Substitutions in a nanobody modelled against a colicin immunity domain-containing protein

The target is a colicin immunity domain-containing protein from Streptomycetaceae, possibly one domain of it, with the sequence: MDTRIEPFLIIASAMLQRRIKAPEFETVFLALFRGPAGEIRGDAGDAVSRLFSAVDSYCADPELRDDHDLDEQSLRLEVARFIERVKEIYGL

The starting nanobody and first template, numbered sequentially along its chain, is: EVQLVESGGGLVQAGESLRLSCAASGSIDGYILLGWYRQPPGKQREGVAAIKVRGRLLYAESVKGRFAISKANAKNTVYLQMNSLRPEDTAVYYCKVNLGLREYWGQGTQVTVSS

Predicted complex (target, then binder):
Amino acid sequence: MDTRIEPFLIIASAMLQRRIKAPEFETVFLALFRGPAGEIRGDAGDAVSRLFSAVDSYCADPELRDDHDLDEQSLRLEVARFIERVKEIYGL
Amino acid sequence: EVQLVESGGGLVQAGESLRLSCAASGSIDGYILLGWYRQPPGKQREGVAAIKVRGRLLYAESVKGRFAISKANAKNTVYLQMNSLRPEDTAVYYCKVNLGLREYWGQGTQVTVSS
Repeated sequence: MDTRIEPFLIIASAMLQRRIKAPEFETVFLALFRGPAGEIRGDAGDAVSRLFSAVDSYCADPELRDDHDLDEQSLRLEVARFIERVKEIYGL
Repeated sequence: EVQLVESGGGLVQAGESLRLSCAASGSIDGYILLGWYRQPPGKQREGVAAIKVRGRLLYAESVKGRFAISKANAKNTVYLQMNSLRPEDTAVYYCKVNLGLREYWGQGTQVTVSS
């Protein structure tokens, strides 16, 4: 397992457990993505990139969301899919 | 610590244009969101326009096609071009910058659109 994925799993689990909210998740995810963990390649890198696309589509302000933007519930669904995909990749 | 100062508000007639500026006292590099919000008289503050980290632009439906948000990185400044103004655009307009976990707001600038 590429251990650089672990920080993403930690914050993803915290989001699903409602220990952090979507704005906190967005902030920390983007900080991690800018660092070494954002350089993961292969299927795991593709999973992180898909989660980035979901974060980029997330909008906290209902007035600014269009039909294709994500609210917190929809972002949480994408976070759950990320965890499932990473477990599949590494046989967990 | 970042301070934000809005300018460019005023009284205009319906159909006219205004350009708002938001000057930041320090670097806004590494922003999560740059945004303009407004508070109409007697109403809650609402989002108007925003720039997300990779330059994606967001607009409230009521302003699409009339307002344009932009930034000048070298000047640490965010702009809101407001065209075809309507009386319902009357509000105090606030600049917001999210840097990391911190949220910074300006003091606001009044925009009044008369018919």

All structures and effects described here are computed, not measured, and may differ from real binding.

Here tyrosine 31 to serine and lysine 52 to glutamine are examined together in the binder. Predicted binding is greatly diminished by them. In the template, Tyr31 of CDR1 only grazes the target's Arg34, whereas Lys52 of CDR2 forms a salt bridge with the target's Glu26 and a hydrogen bond to its Tyr58 backbone. The variant cannot be placed reliably on the target. Loss of the lysine's charge is the likelier cause, although the two substitutions are not separated.

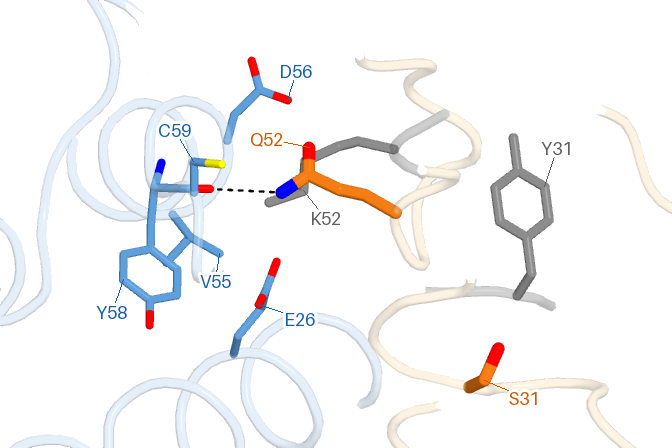
Lysine 52 to glutamine and tyrosine 31 to serine are shown with target Glu26 and Tyr58, old side chains in gray, new ones in orange and target residues in blue. Throughout, dashed lines are the polar contacts of just the one model drawn; some don't hold up in repeat predictions, and the text doesn't count them.

Against the target, the form with isoleucine 32 to arginine and lysine 52 to histidine is predicted to perform far worse than the template. Ile32 of CDR1 ordinarily rests against the target's Glu26 and Leu30, and no dependable complex emerges for the variant. Arginine brings charge to a partly hydrophobic contact, while histidine is shorter than lysine and mostly neutral, so either could contribute.

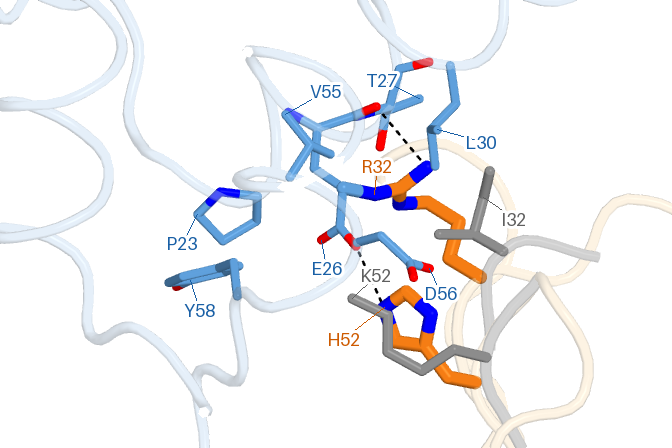
Isoleucine 32 to arginine and lysine 52 to histidine are shown with target Glu26, Leu30 and Tyr58.

For the variant with arginine 54 to tyrosine and leucine 101 to phenylalanine, predicted affinity rises sharply. In CDR2, Arg54 meets only the target's Phe52, but Tyr54 also lies against its Leu30. In CDR3, Phe101 keeps the leucine's contact with target Thr27 and adds Val28. Nearby, the binder's Val53 eases off Leu30, and its Arg56 trades a hydrogen bond to the target's Asp56 backbone for contact with Ser57. Both rings plausibly cover more nonpolar helical surface, though their shares are unknown. This variant becomes the template.

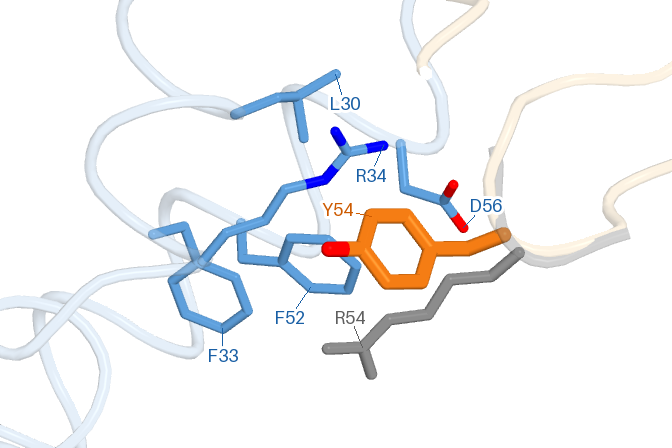
Arginine 54 to tyrosine is shown with target Leu30, Phe33 and Phe52.

Provided asparagine 98 is changed to lysine, the binder's hold on the target is expected to tighten. Asn98 of CDR3 has no lasting contact, whereas Lys98 forms a salt bridge with the target's Glu26 and a hydrogen bond to its Pro23 backbone. The binder's Arg56 also settles against target Asp56. A longer, positive side chain apparently reaches partners that asparagine cannot, and the substitution is carried forward.

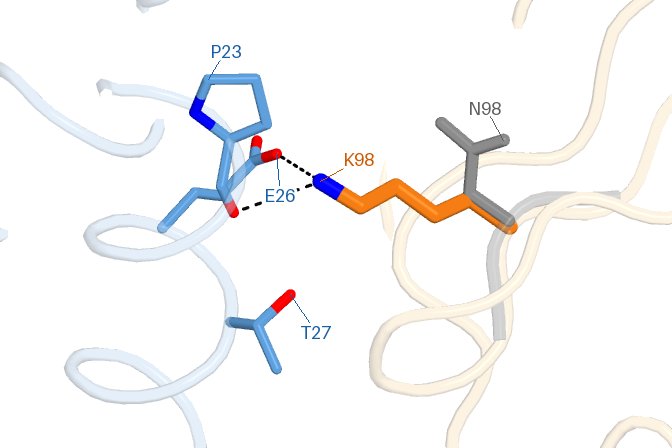
Asparagine 98 to lysine is shown with target Pro23, Glu26 and Thr27.

Judged against the template, the tyrosine 31 to phenylalanine variant has a predicted hold that is neither firmer nor looser. Neither ring engages the target steadily, so the hydroxyl seems dispensable. The binder's Arg56 loses its packing against target Asp56 and Ser57 at no evident cost. The template is unchanged.

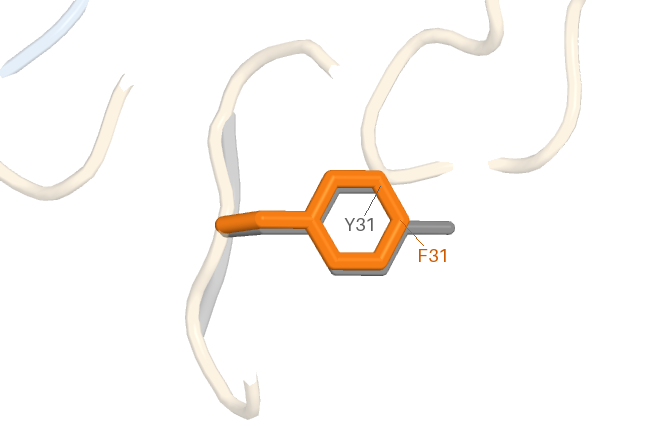
Tyrosine 31 to phenylalanine is shown, with no target residue close enough to be drawn.

Here arginine 56 to leucine is examined. Modelled binding is severely diminished by it. In the template this CDR2 arginine lies along the target's Asp56 and Ser57 and forms a salt bridge with Asp69 in a target loop. With leucine, no credible binding arrangement is found. Because the packing could be lost harmlessly in the preceding variant, the salt bridge is probably what matters, and a short hydrocarbon cannot supply it.

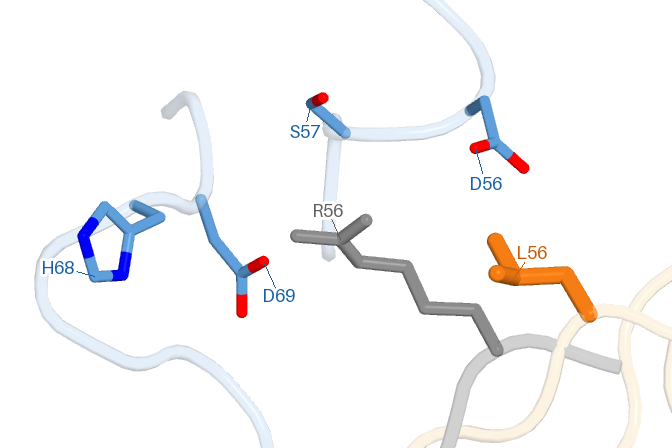
Arginine 56 to leucine is shown with target Asp56, Ser57 and Asp69.

The form combining isoleucine 32 to leucine, tyrosine 54 to glutamine and tyrosine 59 to threonine is predicted to perform much worse than the template. Leu32 keeps the target's Thr27 and Leu30 but loses Glu26, and Gln54 keeps the target's Phe52 but loses Leu30. Position 59 of CDR2 remains marginal with either residue. The binder's Lys98 also loses its hydrogen bond to target Pro23. Thinner packing on the helix is a reasonable explanation, despite renewed contact between the binder's Val53 and Leu30, but no single substitution can be blamed.

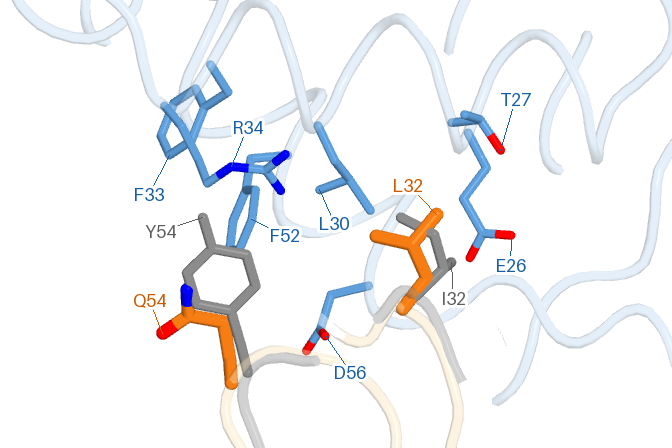
Isoleucine 32 to leucine and tyrosine 54 to glutamine are shown with target Glu26, Leu30 and Phe52.

For the glycine 30 to asparagine variant, predicted affinity stays level. Gly30 of CDR1 merely brushes the target's Arg34, and asparagine finds no regular partner. This edge of the interface appears to have room for a side chain, and the glycine is retained.

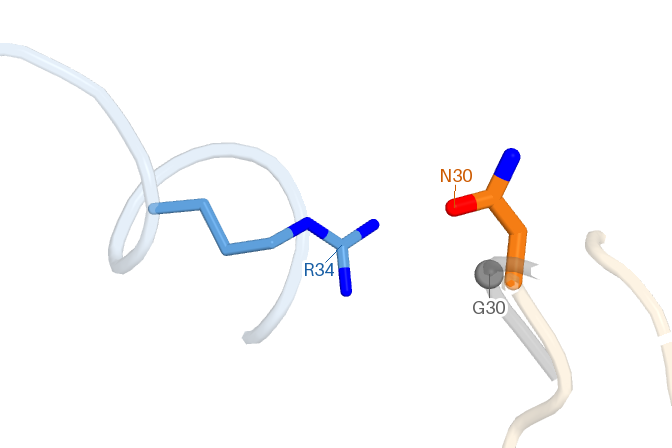
Glycine 30 to asparagine is shown with target Arg34.

With valine 53 to isoleucine and leucine 58 to isoleucine present in CDR2, the binder's hold is expected to loosen considerably. Ile53 goes from the valine's faint contact with target Leu30 to packing against Leu30 and Arg34, while Ile58 adds the target's Leu64 to Cys59. The binder's Lys64 also gains a salt bridge with target Asp66. However, its Tyr54 loses Leu30. The added bulk or altered branching may displace the tyrosine, and the new contacts evidently do not compensate.

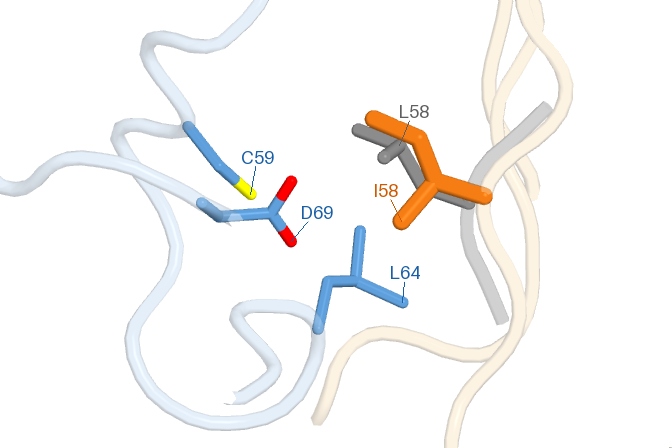
Leucine 58 to isoleucine is shown with target Cys59, Leu64 and Asp69.

Compared with the template, the tyrosine 59 to histidine variant is modelled to hold the target about as firmly. Tyr59 skims the target's Glu63 and Leu64, and histidine skims only Leu64, consistent with a peripheral position. The binder's framework Glu46 comes close to the like-charged target Glu63 without apparent penalty. The substitution is not adopted.

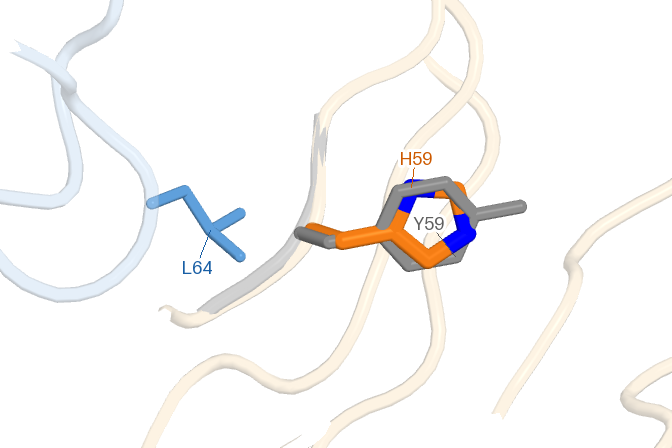
Tyrosine 59 to histidine is shown with target Leu64.

Here glycine 30 to glutamine, isoleucine 32 to lysine and glycine 100 to glutamate are examined. Predicted binding is strongly diminished by them. Gln30 makes no stable contact. Lys32 gives up the isoleucine's packing on target Glu26, Thr27 and Leu30 and puts a positive charge near the target's Arg34. In CDR3, Glu100 loses the glycine's backbone hydrogen bond to Thr27, and nearby Lys98 loses its bond to target Pro23. Repulsion and lost helix contacts probably both contribute.

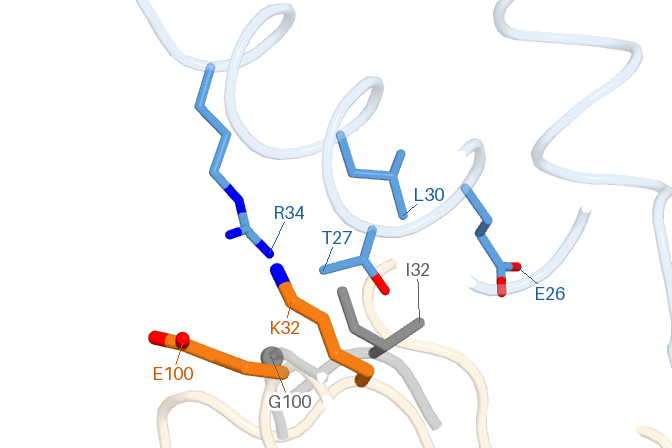
Isoleucine 32 to lysine and glycine 100 to glutamate are shown with target Thr27, Leu30 and Arg34.

Against the target, the form with leucine 58 to isoleucine and lysine 96 to arginine performs far worse than the template in the prediction. Arg96 of CDR3 turns a glancing contact with target Asp61 into a salt bridge, but Ile58 moves from the target's Cys59 to Leu64. As in the earlier Ile58 variant, the binder's Lys64 pairs with target Asp66 while its Tyr54 loses target Leu30. The recurrence suggests that branching near the backbone at position 58 shifts CDR2 unfavorably, although this substitution is never tested alone.

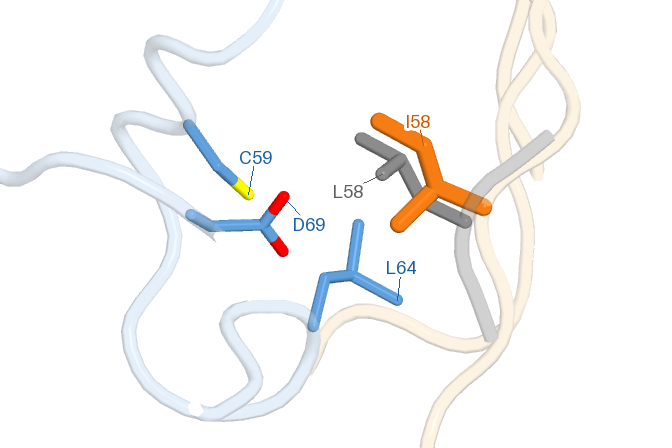
Leucine 58 to isoleucine is shown with target Cys59 and Leu64.

For the variant with tyrosine 31 to phenylalanine, valine 53 to alanine and arginine 102 to threonine, predicted affinity rises. The substituted residues do little directly: Phe31 grazes the target's Arg34, Ala53 grazes Leu30 and Arg34, and position 102 of CDR3 has no steady contact before or after. The binder's Tyr54, however, gains the target's Phe33, while Lys98 loses its salt bridge to Glu26. A smaller neighbor may let the tyrosine seat more fully. Phe31 alone made little difference earlier, but the credit cannot be assigned with certainty. All three substitutions enter the template.

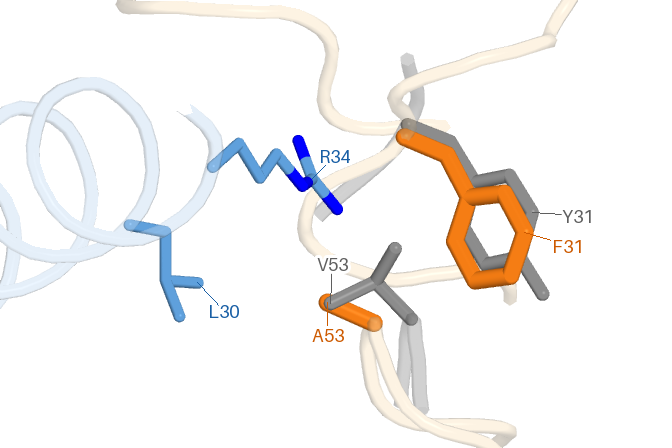
Valine 53 to alanine and tyrosine 31 to phenylalanine are shown with target Leu30 and Arg34.

Provided lysine 52 is changed to histidine, the binder's hold is expected to loosen. Lys52 now links the target's Glu26, through a salt bridge, with the backbones of its Val55 and Tyr58. Histidine instead hydrogen bonds to target Glu26 and Asp56 and rests against the latter. These contacts seem only a partial replacement for a charged group that serves several acceptors at once, and lysine stays.

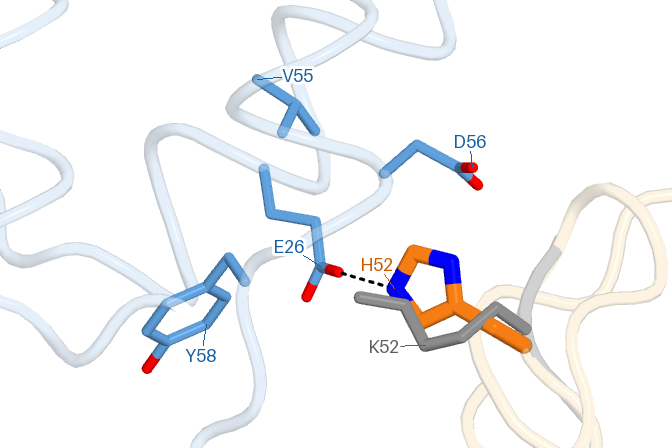
Lysine 52 to histidine is shown with target Glu26, Val55, Asp56 and Tyr58.

Judged against the template, the variant with glycine 30 to alanine, arginine 56 to isoleucine and tyrosine 59 to glutamine has a much looser predicted hold. Ala30 lacks the backbone hydrogen bond that Gly30 now makes to the target's Arg34, and Gln59 remains peripheral. Ile56 touches the target's Asp56 but cannot pair with Asp69. The binder's Tyr54 exchanges target Phe33 for a hydrogen bond to Arg34, and Lys98 regains target Glu26. Given the earlier result with leucine, the missing Asp69 salt bridge is the leading suspect.

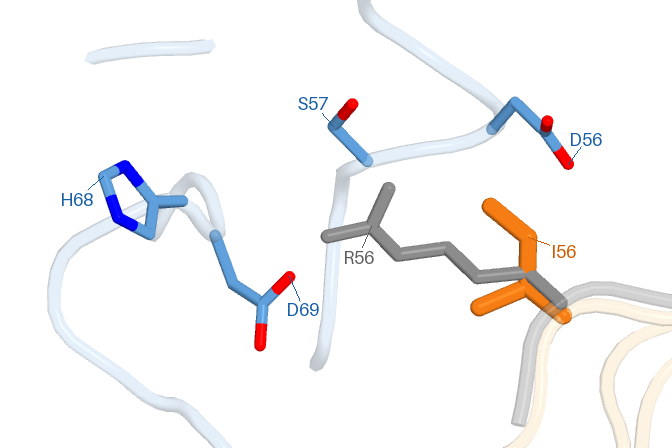
Arginine 56 to isoleucine is shown with target Asp56, Ser57 and Asp69.

Here glycine 30 to tryptophan, phenylalanine 31 to glutamate and arginine 56 to leucine are examined. Computed binding is greatly diminished by them, and the binder has no trustworthy position on the target. Leu56 again removes the partner of target Asp69 and did comparable damage alone, so little can be inferred about the bulky ring or the acid introduced in CDR1.

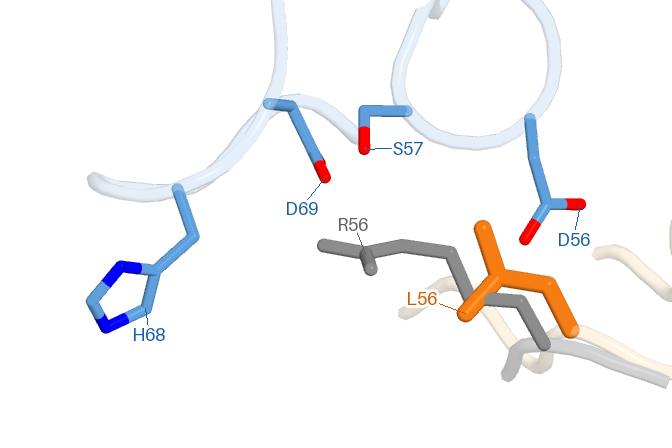
Arginine 56 to leucine is shown with target Asp56, His68 and Asp69.

The glycine 30 to leucine form is predicted to perform on a par with the template. Leu30 of the binder preserves the backbone hydrogen bond to the target's Arg34 and adds packing against it. As with asparagine, the side chain is tolerated without benefit, perhaps because the site is exposed. The template keeps its glycine.

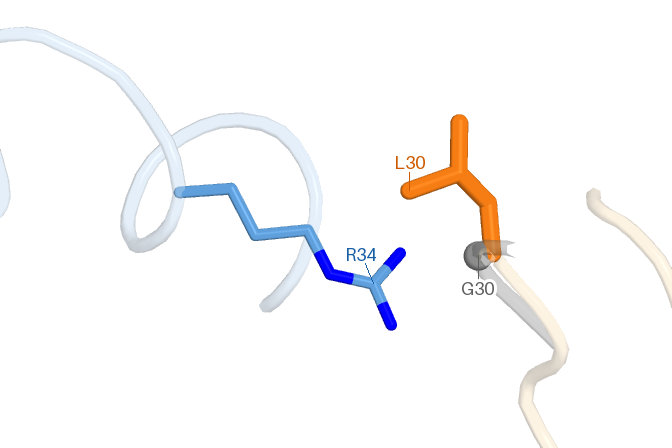
Glycine 30 to leucine is shown with target Arg34.

For the lysine 52 to tyrosine variant, predicted affinity falls steeply. No convincing complex is obtained. A large neutral ring cannot reproduce the lysine's salt bridge to target Glu26, and it may also crowd the target backbone at Val55 and Tyr58. Lysine is therefore retained.

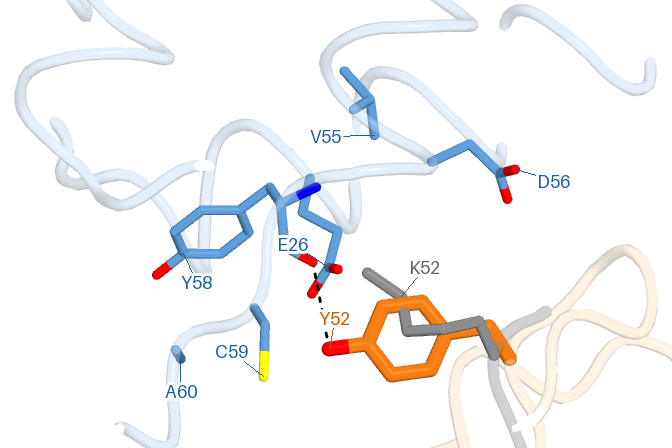
Lysine 52 to tyrosine is shown with target Glu26, Val55 and Tyr58.

The best design overall carries tyrosine 31 to phenylalanine, valine 53 to alanine, arginine 54 to tyrosine, asparagine 98 to lysine, leucine 101 to phenylalanine and arginine 102 to threonine. It is predicted to bind far better than the starting nanobody, through a confidently modelled interface, and its sequence is: EVQLVESGGGLVQAGESLRLSCAASGSIDGFILLGWYRQPPGKQREGVAAIKAYGRLLYAESVKGRFAISKANAKNTVYLQMNSLRPEDTAVYYCKVKLGFTEYWGQGTQVTVSS

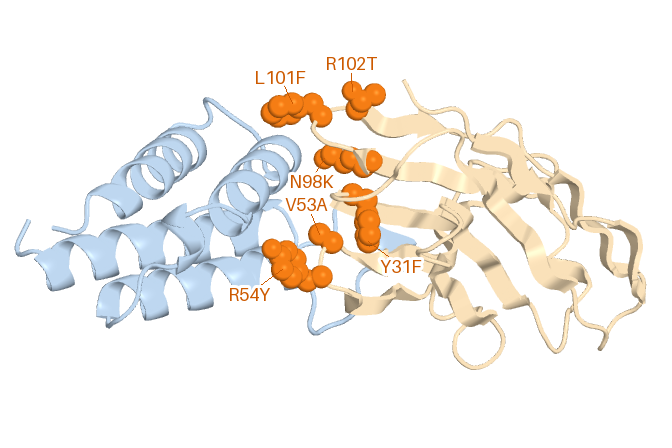
The whole final complex is shown, with the target in pale blue, the binder in pale orange and side chains that differ from the start as orange spheres.

The predictions favor a binder that meets this target's acidic residues with long, positive side chains. Lys52 pairs with target Glu26 and bonds to the backbone at Val55 and Tyr58, while Arg56 pairs with target Asp69. Every variant replacing either fares worse. Lysine is also favored at position 98, where it bonds to the target's Pro23 backbone, although its own salt bridge does not persist.

On the helical surface the predictions favor hydrophobic and aromatic groups: Ile32 against target Glu26 and Leu30, Tyr54 against target Leu30, Phe33 and Phe52, and Phe101 against target Glu24, Thr27 and Val28. A small residue at 53 appears to suit the tyrosine, and Gly100 offers its backbone to target Thr27. Along the target's loop, Leu58 covers Cys59 and Leu64, supported by the untested framework residues Tyr37 at Asp61 and Glu46 at Glu63. Binder positions 30, 31 and 59 accept some variation with little predicted effect.

The clearest thing to avoid is a neutral residue at binder position 52 or 56. On the weaker evidence of combined substitutions, the predictions also disfavor positive charge at 32, glutamine at 54, isoleucine at 58 and glutamate at 100, and they do not reward extra contacts that come at the cost of Tyr54's packing on the target's Leu30.